# Minibinder mutations against a tetratricopeptide repeat protein

The target is a tetratricopeptide repeat-containing protein from Alphaproteobacteria.

Target sequence: MSDRKYISLDDIFVLSQLGAHAVVYGLGDKVQKTLEFIQTECADNAGGFLMQSIHLFSSGKVKEAIAFLEASPALSAEKNRDEALAFHLLLLQADGQTARIRQLGNHYLATNAITSESAHYAVRTILQDIEG

Starting binder sequence: SSEEAKKLIRKAARKSKKGKEPSVAEIVAASELADDENEVIDIIIEEFEADGDLDDDDRRNLLLALIVVAVMYKWLGL

The two are predicted to dock like this:
Amino acid sequence: MSDRKYISLDDIFVLSQLGAHAVVYGLGDKVQKTLEFIQTECADNAGGFLMQSIHLFSSGKVKEAIAFLEASPALSAEKNRDEALAFHLLLLQADGQTARIRQLGNHYLATNAITSESAHYAVRTILQDIEG
Amino acid sequence: SSEEAKKLIRKAARKSKKGKEPSVAEIVAASELADDENEVIDIIIEEFEADGDLDDDDRRNLLLALIVVAVMYKWLGL
């Protein structure tokens, strides 16, 4: 495309589909520019940052995935924030940062910060797992 | 249809739980055929927990699958 003012919302949606599916199928290396574009165009949605962090995680780069997610706007995003918060705890668990999981996870539950069923289940499950 | 989607989700979740491929990707693909995110989430949890306690790898795969499915429904309009 020669001019970004002609990129429709439908085009961004298709690129998001491409980027997300590629990461899920283990092809995240092929869509790095696509994910960067989505992150720029949809910075209020955690999804683009989440998919990049998931790609890093599935590549064995747990600390990089944490650093990327924490530096991004995903944990304060307007959309899909719940999923980003839950995934962040999953990353911290993979990295052995149990004290941070306890602090953040208990805070999220006490303040009802997470309303998504999947994210809420993930937070509770991670907290139960580290408590033994 | 919805019932066909549920069958595929159950099949994909059971394969993923056994530590075999397919992974989260097949759960996501099957979930795209369903209409209701919460129903999909319930089926995934049910199939992963069917045989009792999860080991660490299965639990991680379950949580990753749930997070990815939720993002796909909310972000991508499944």
């Amino acid at each position: 495309m020669s001019d970004r003012k002609y990129i429709s919302l439908d085009d961004i949606f298709v690129l998001s589909q491409l980027g997300a599916h590629a990461v899920v199928y283990g092809l995240g290396d092929k869509v790095q520019k696509t994910l960067e574009f989505i992150q720029t165009e949809c910075a209020d949605n955690a999804g683009g940052f989440l998919m990049q962090s998931i790609h890093l995680f599935s590549s064995g780069k747990v600390k990089e995935a944490i650093a990327f997610l924490e530096a991004s706007p995903a944990l304060s995003a307007e959309k899909n924030r719940d999923e980003a918060l839950a995934f962040h705890l999953l990353l911290l668990q993979a990295d052995g940062q149990t004290a941070r999981i306890r602090q953040l996870g208990n805070h999220y539950l006490a303040t009802n910060a997470i309303t998504s069923e999947s994210a809420h289940y993930a937070v509770r499950t991670i907290l139960q797992d580290i408590e033994g | 249809s919805s019932e066909e989607a549920k069958k595929l989700i159950r099949k994909a979740a059971r394969k993923s739980k056994k530590g075999k491929e397919p992974s989260v990707a097949e759960i996501v693909a099957a979930s795209e055929l369903a209409d209701d995110e919460n129903e999909v989430i319930d089926i995934i949890i049910e199939e992963f927990e069917a045989d009792g306690d999860l080991d660490d790898d299965d639990r991680r795969n379950l949580l990753l699958a749930l997070i990815v499915v939720a993002v796909m429904y909310k972000w991508l309009g499944l």

All structures and outcomes here are computed, and none is measured.

## Mutant 1

The starting binder is the first template. In its helix 3, Asp42 lies near the like-charged target Glu117, and Ile45 rests on target Tyr121. What does Asp42Trp+Ile45Leu do?

Prediction: Binding is expected to diminish, so the template stays. Leu45 keeps the tyrosine contact, but Trp42 finds no stable partner and binder Ile41 leaves target Glu117. Lost packing may outweigh the relief from repulsion.

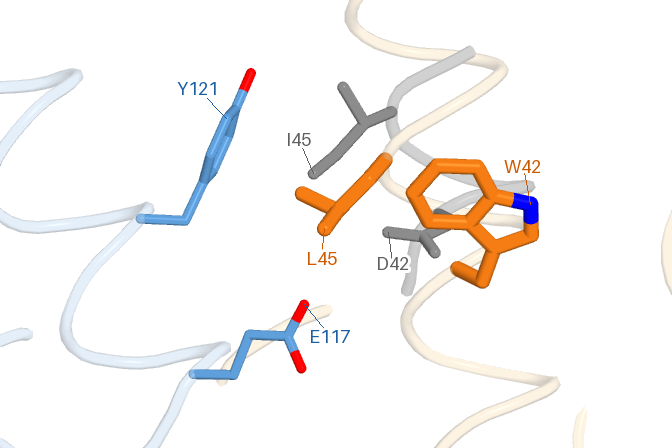
Ile45Leu and Asp42Trp with target Glu117 and Tyr121, showing old side chains in gray, new ones in orange and target residues in blue. Here and below, any dashes link polar atoms that lie close in one sampled model; the text goes by what most predictions agree on, which may be fewer bonds.

## Mutant 2

Binder Asn38 (helix 3) touches target Glu117, while Arg59 (helix 4) lies against target Thr125 and forms a salt bridge with Asp129. How does Asn38Glu+Arg59Asn fare?

Prediction: Computed affinity is essentially unchanged, and the template stays. Glu38 faces a like charge and Asn59 loses the bridge, suggesting that these charges are not decisive.

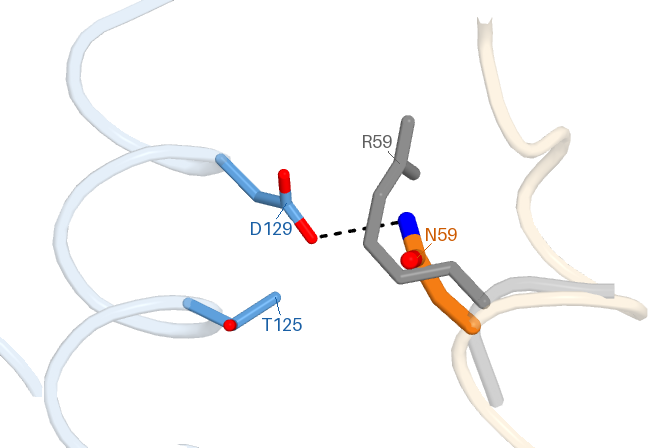
Arg59Asn with target Thr125 and Asp129.

## Mutant 3

Binder Asn38 and Asp42 sit by target Glu117, Ile45 by target Tyr121, and Arg59 by target Thr125 and Asp129. What follows from Asn38Ala+Asp42Glu+Ile45Leu+Arg59Asn?

Prediction: Predicted affinity decreases sharply. Of these positions, only 45 still engages the target, and binder Glu49 and Leu62 lose hold of target Tyr121. Mutant 2 tolerated Asn59, so a loosened helix 3 is the likelier cause.

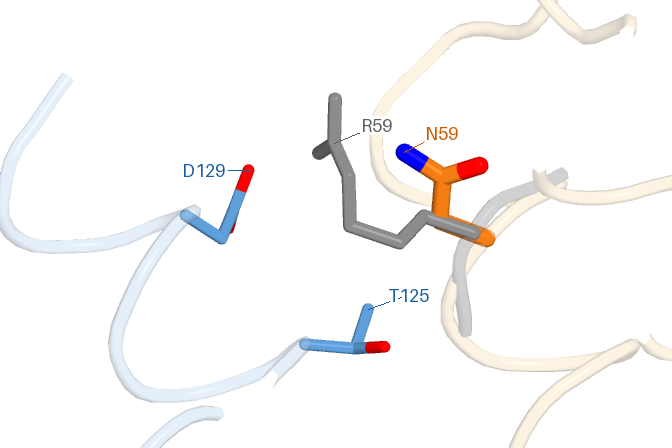
Arg59Asn beside target Thr125 and Asp129.

## Mutant 4

In binder helix 2, Glu32 hydrogen-bonds to target His21 and Leu33 has no lasting contact. In helix 4, Arg59 pairs with target Asp129 and Met72 touches target Ala20 and His21. What about Glu32Lys+Leu33His+Arg59Lys+Met72Phe?

Prediction: The combination is predicted to boost binding and becomes the template. Lys32 and Lys59 preserve the polar links, His33 stays free, and Phe72 additionally reaches target Val24 and Met51. The ring may fill this nonpolar patch better, though its contribution is not isolated.

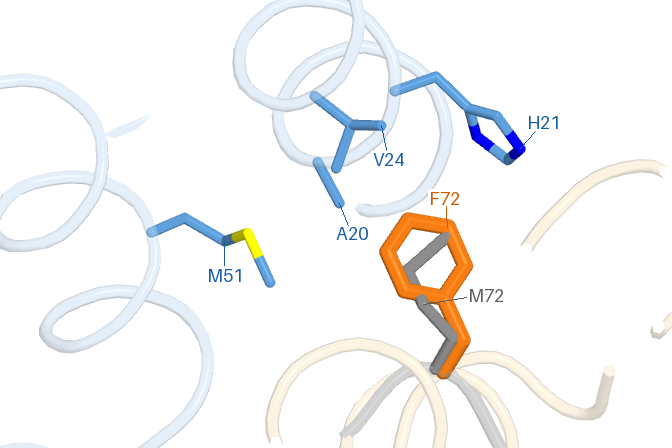
Met72Phe with target Ala20, His21, Val24 and Met51.

## Mutant 5

Binder Glu37 (helix 3) grazes target Ser118, and Arg60 (helix 4) lies along target Phe57 and Leu90. How does Glu37Arg+Arg60Gln compare?

Prediction: It is computed to be unfavorable. Gln60 retains both partners, but Arg37 has none, and binder Leu66 and Lys74 lose hydrogen bonds to target Ser118 and Ser116. A small shift of helix 4 may be responsible.

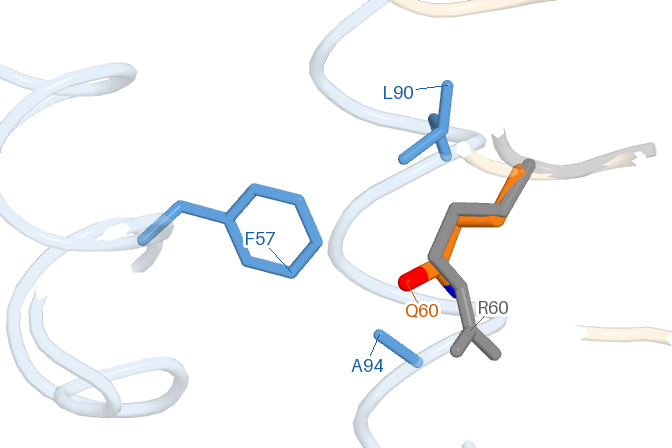
Arg60Gln with target Phe57, Leu90 and Ala94.

## Mutant 6

On binder helix 4, Asp56 is near the like-charged target Asp129, and Ala70 meets target Glu83. What is the effect of Asp56Arg+Ala70Tyr?

Prediction: The pair is predicted to diminish binding. Arg56 only brushes target Gln93 and Asp129. Tyr70 adds target Ser116 and Ser118, but its bulk may displace the helix, since binder Leu64 leaves target Phe87.

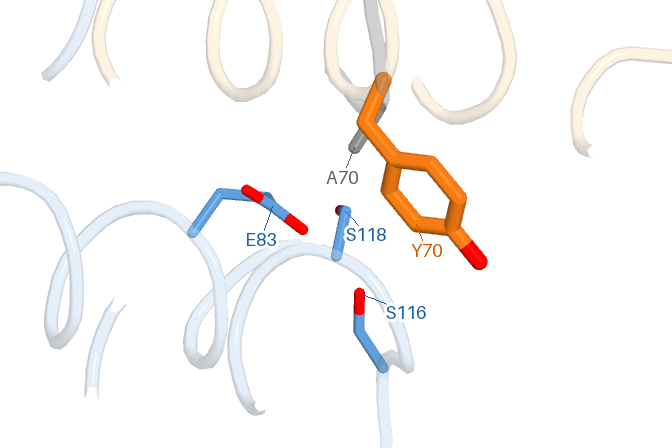
Ala70Tyr with target Glu83, Ser116 and Ser118.

## Mutant 7

Binder Ala25 (helix 2) touches target Val24 and Tyr25. In helix 4, Ile67 covers target Ala86 and Phe87, while Lys59 and Lys74 pair with target Asp129 and Glu83. What does Ala25Val+Lys59Tyr+Ile67Val+Lys74Arg do?

Prediction: Predicted affinity decreases greatly. Val25 keeps its partners, but both salt bridges vanish, Val67 misses target Ala86, and binder Leu64 leaves target Ile54 and Phe87. Thinner hydrophobic packing is a plausible cause.

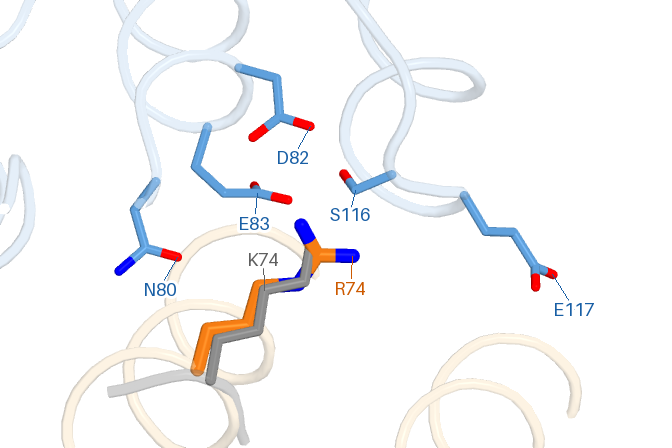
Lys74Arg with target Asn80, Glu83 and Ser116.

## Mutant 8

Binder Val28 (helix 2) skims target His21. Leu66 (helix 4) rests on target Tyr121, with a backbone hydrogen bond to Ser118. How does Val28Gln+Leu66Tyr fare?

Prediction: It is computed to be highly unfavorable. No reliable binding arrangement emerges, so contacts cannot explain the result, although tyrosine may be too large at 66.

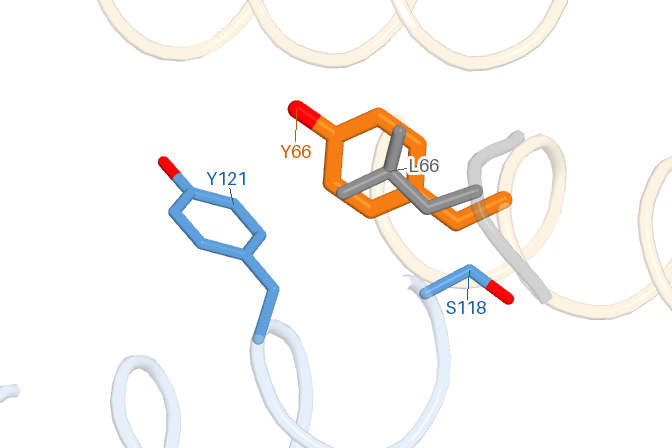
Leu66Tyr with target Ser118 and Tyr121.

## Mutant 9

Binder Asp42 neighbors target Glu117, and Ile45 touches target Tyr121. In helix 4, Leu63 nestles among target Tyr121, Ala122, Thr125 and Ile126, and Val71 meets target Met51 and Glu83. What follows from Asp42His+Ile45Val+Leu63Ile+Val71Leu?

Prediction: Predicted affinity holds about level, and the template stays. His42 hydrogen-bonds to target Glu117, Val45 keeps its partner, Ile63 trades target Tyr121 for Leu90, and Leu71 adds target Leu50 and Asn80. Lost hydrogen bonds to target Ser116 and Ser118 may offset the gains.

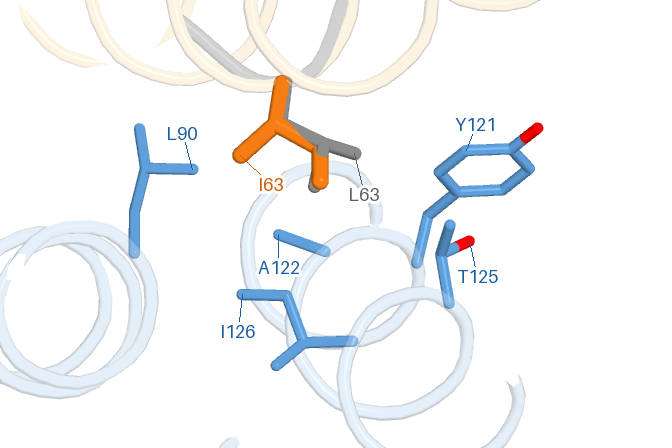
Leu63Ile with target Leu90, Tyr121, Ala122, Thr125 and Ile126.

## Mutant 10

Binder Val24 (helix 2) grazes the target's own Val24. Binder Arg60 touches target Phe57 and Leu90, Leu64 target Ile54 and Phe87, and Phe72 the patch around target Ala20. What about Val24Phe+Arg60Met+Leu64Met+Phe72Tyr?

Prediction: Together they are predicted to diminish binding. Phe24, Met60 and Met64 maintain or extend their packing. Tyr72 hydrogen-bonds to target Ala20 and His21 but gives up Val24 and Met51, so its hydroxyl may draw the ring off the nonpolar surface.

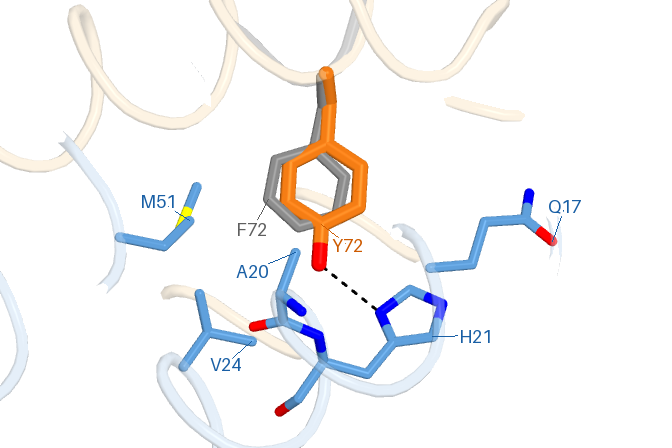
Phe72Tyr with target Ala20, His21, Val24 and Met51.

## Mutant 11

In binder helix 4, Arg60 leans on target Phe57 and Leu90, and Leu64 on target Ile54 and Phe87. What does Arg60Pro+Leu64Lys do?

Prediction: A large decrease in affinity is predicted. Pro60 scarcely reaches target Leu90, and Lys64 moves to target Phe57 and Ser58. Proline probably strains the helix, while a charge suits the hydrophobic site poorly.

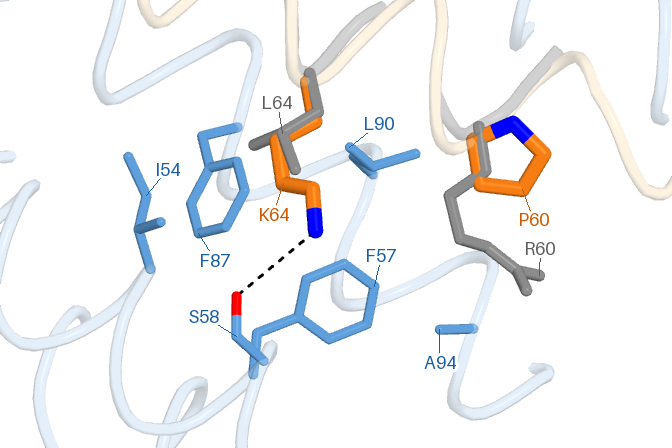
Leu64Lys and Arg60Pro with target Ile54, Phe57, Ser58, Phe87 and Leu90.

## Mutant 12

Binder Val71 contacts target Met51 and Glu83, and Phe72 spans target Ala20, His21, Val24 and Met51. How does Val71Thr+Phe72His compare?

Prediction: The pair is computed to be unfavorable. Thr71 keeps only target Met51, and His72 touches just target Gln17 and Ala20. As with Tyr72, added polarity seems a poor match here.

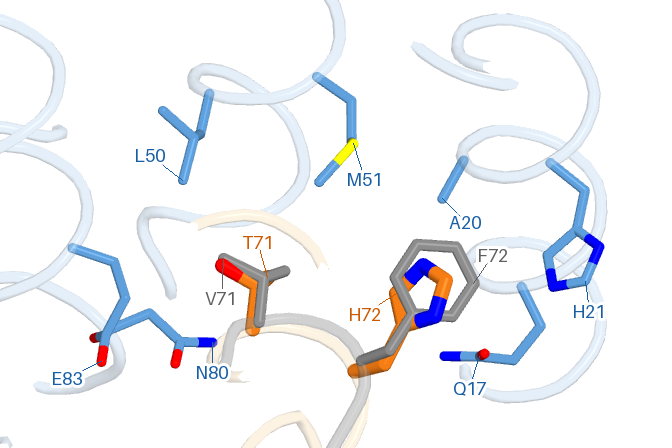
Phe72His and Val71Thr with target Gln17, Ala20, Met51 and Glu83.

## Mutant 13

On binder helix 4, Leu62 brushes target Tyr121, and Ile67 sits on target Ala86 and Phe87. What is the effect of Leu62Met+Ile67Met?

Prediction: Predicted affinity decreases steeply. Met62 has no stable contact, Met67 keeps both partners, and hydrogen bonds to target Ser116 and Ser118 disappear. Flexible methionine may seat the helix less well, but the contacts hardly explain so large a drop.

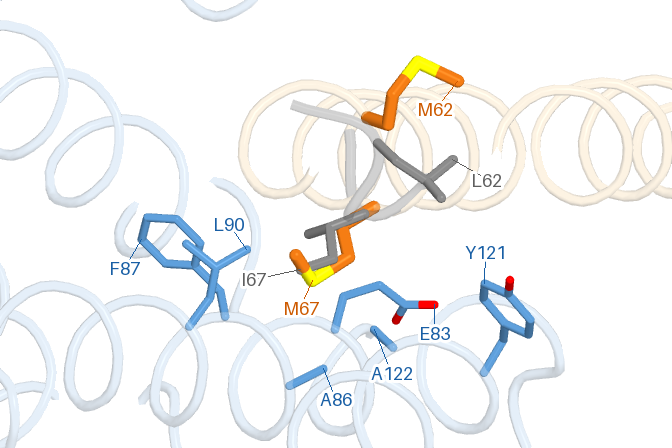
Ile67Met and Leu62Met with target Ala86, Phe87 and Tyr121.

## Mutant 14

Binder Leu63 fits among target Tyr121, Ala122, Thr125 and Ile126. Leu76, in the final loop, touches target Ser16 and Gln17, hydrogen-bonding to the latter through the backbone. What about Leu63Phe+Leu76Ile?

Prediction: These mutations are predicted to diminish binding markedly. Phe63 adds target Leu90, whereas Ile76 swaps its partners for target Phe13. Crowding at 63 or loss of the loop's anchor could be responsible.

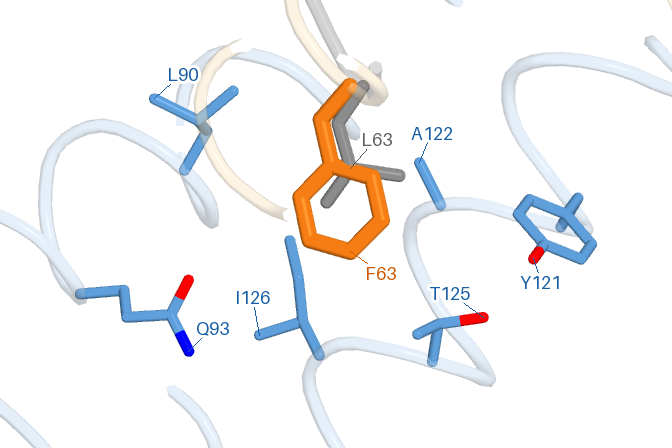
Leu63Phe with target Leu90, Tyr121, Ala122, Thr125 and Ile126.

## Mutant 15

Binder Glu49 (helix 3) hydrogen-bonds to target Tyr121, and Asp56 neighbors target Asp129. Ile67 covers target Ala86 and Phe87, and Val71 target Met51 and Glu83. How does Glu49Lys+Asp56Glu+Ile67Glu+Val71Leu fare?

Prediction: The set is computed to be strongly unfavorable, and the binder's placement becomes uncertain. Mutant 9 tolerated Leu71, and burying a charge at 67 is the likeliest problem.

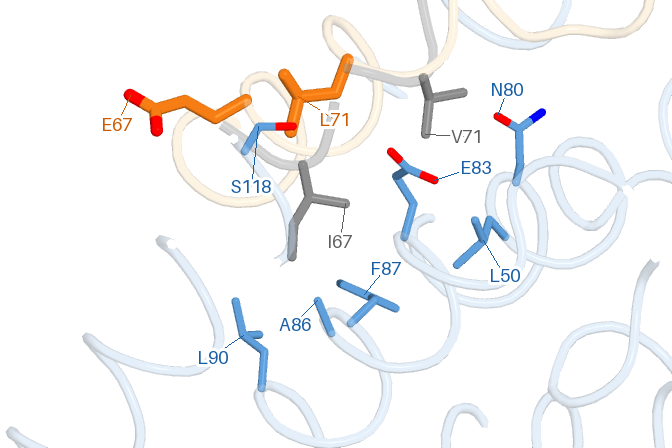
Val71Leu and Ile67Glu with target Leu50, Glu83, Ala86 and Phe87.

## Mutant 16

Binder Glu49 hydrogen-bonds to target Tyr121, while Lys74 links to target Glu83 and Ser116. What follows from Glu49Met+Lys74Leu?

Prediction: Predicted affinity decreases. Met49 loses contact, and Leu74 merely grazes target Asn80 and Glu83. Neither side chain can replace the hydrogen bonds, which probably accounts for the decline.

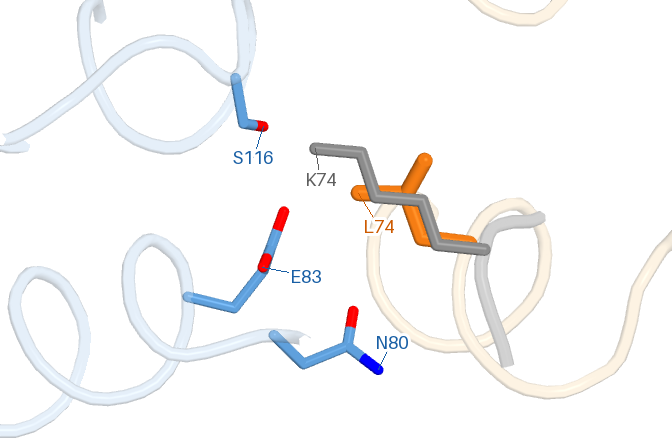
Lys74Leu with target Asn80, Glu83 and Ser116.

## Mutant 17

Binder Val24 lightly touches target Val24, and Lys74 has a salt bridge to target Glu83 and a hydrogen bond to Ser116. What does Val24Ile+Lys74Ser do?

Prediction: The pair is predicted to boost binding and becomes the template. The larger Ile24 settles against target Val24, and Ser74 hydrogen-bonds to target Asn80 and Glu83. Closer nonpolar packing and a compact polar residue may both help.

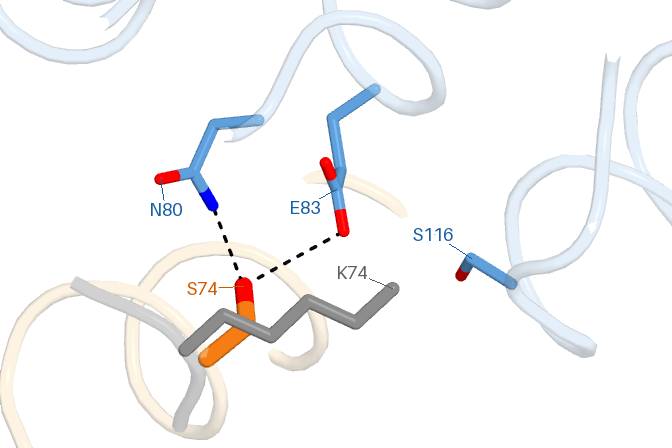
Lys74Ser with target Asn80, Glu83 and Ser116.

## Mutant 18

Neither binder Ser1, at the N-terminus, nor Ala50, in helix 3, has a lasting target contact. How does Ser1Met+Ala50Lys compare?

Prediction: Predicted affinity increases, making this the template. Both new residues also stay off the target, so the contacts offer no explanation.

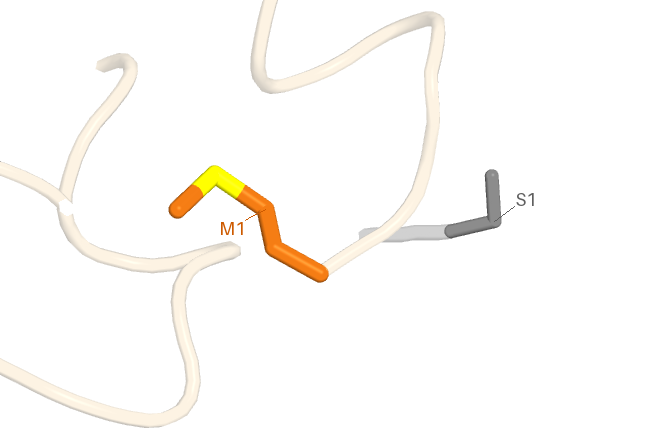
Ser1Met, with the old binder overlaid on the new pose and no target residue near enough to draw.

## Mutant 19

Binder Glu26 (helix 2) has no regular partner, and Ser74 hydrogen-bonds to target Asn80 and Glu83. What is the effect of Glu26Asp+Ser74Lys?

Prediction: The change is computed to be unfavorable. Asp26 stays free and Lys74 regains its links to target Glu83 and Ser116, but binder Trp75 leaves target Met51 and Pro22 leaves target Tyr25. Alongside mutant 17, this suggests that serine fits better, though neither mutant isolates it.

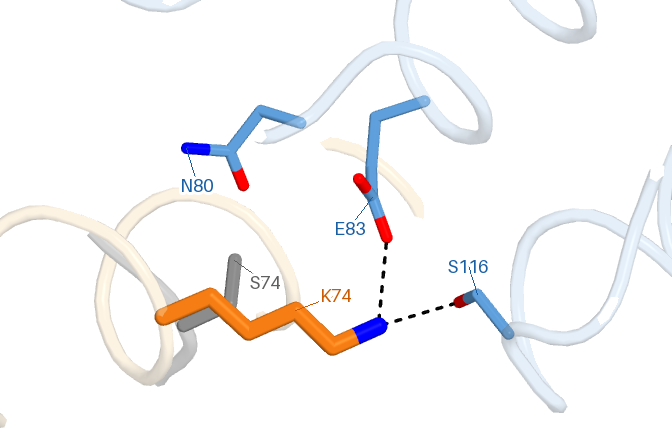
Ser74Lys with target Asn80, Glu83 and Ser116.

## The final design

Mutant 18 is the best overall, with a confidently modelled interface and far higher predicted affinity than the start. It carries Ser1Met+Val24Ile+Glu32Lys+Leu33His+Ala50Lys+Arg59Lys+Met72Phe+Lys74Ser.

Final binder sequence: MSEEAKKLIRKAARKSKKGKEPSIAEIVAASKHADDENEVIDIIIEEFEKDGDLDDDDKRNLLLALIVVAVFYSWLGL

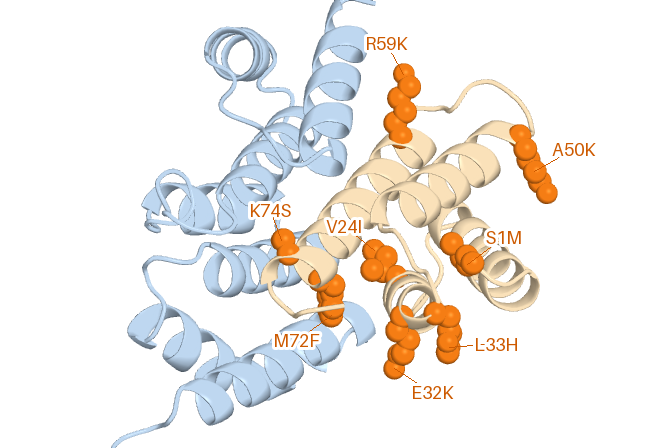
The final complex, with the target pale blue, the binder pale orange and side chains that differ from the start as orange spheres.

## What this target wants

Mutations always came in groups, so preferences at single positions are inferences.

The predictions favor a hydrophobic face on binder helix 4: leucine or isoleucine at 63 by target Ala122 and Ile126, Leu64 on target Ile54 and Phe87, Leu66 on target Tyr121, and Ile67 on target Ala86 and Phe87. Further along, they favor small Ala70, valine or leucine at 71, and Phe72 against target Ala20, His21 and Val24. Trp75, never varied, and Leu76 hold the region around target Ser16.

At the edges, they favor isoleucine at binder 24 against target Val24 and serine at 74 beside target Asn80 and Glu83. Salt bridges appear less important than packing.

They disfavor charges at binder 64 and 67, proline at 60, aromatic bulk at 63, 66 and 70, and polar rings at 72.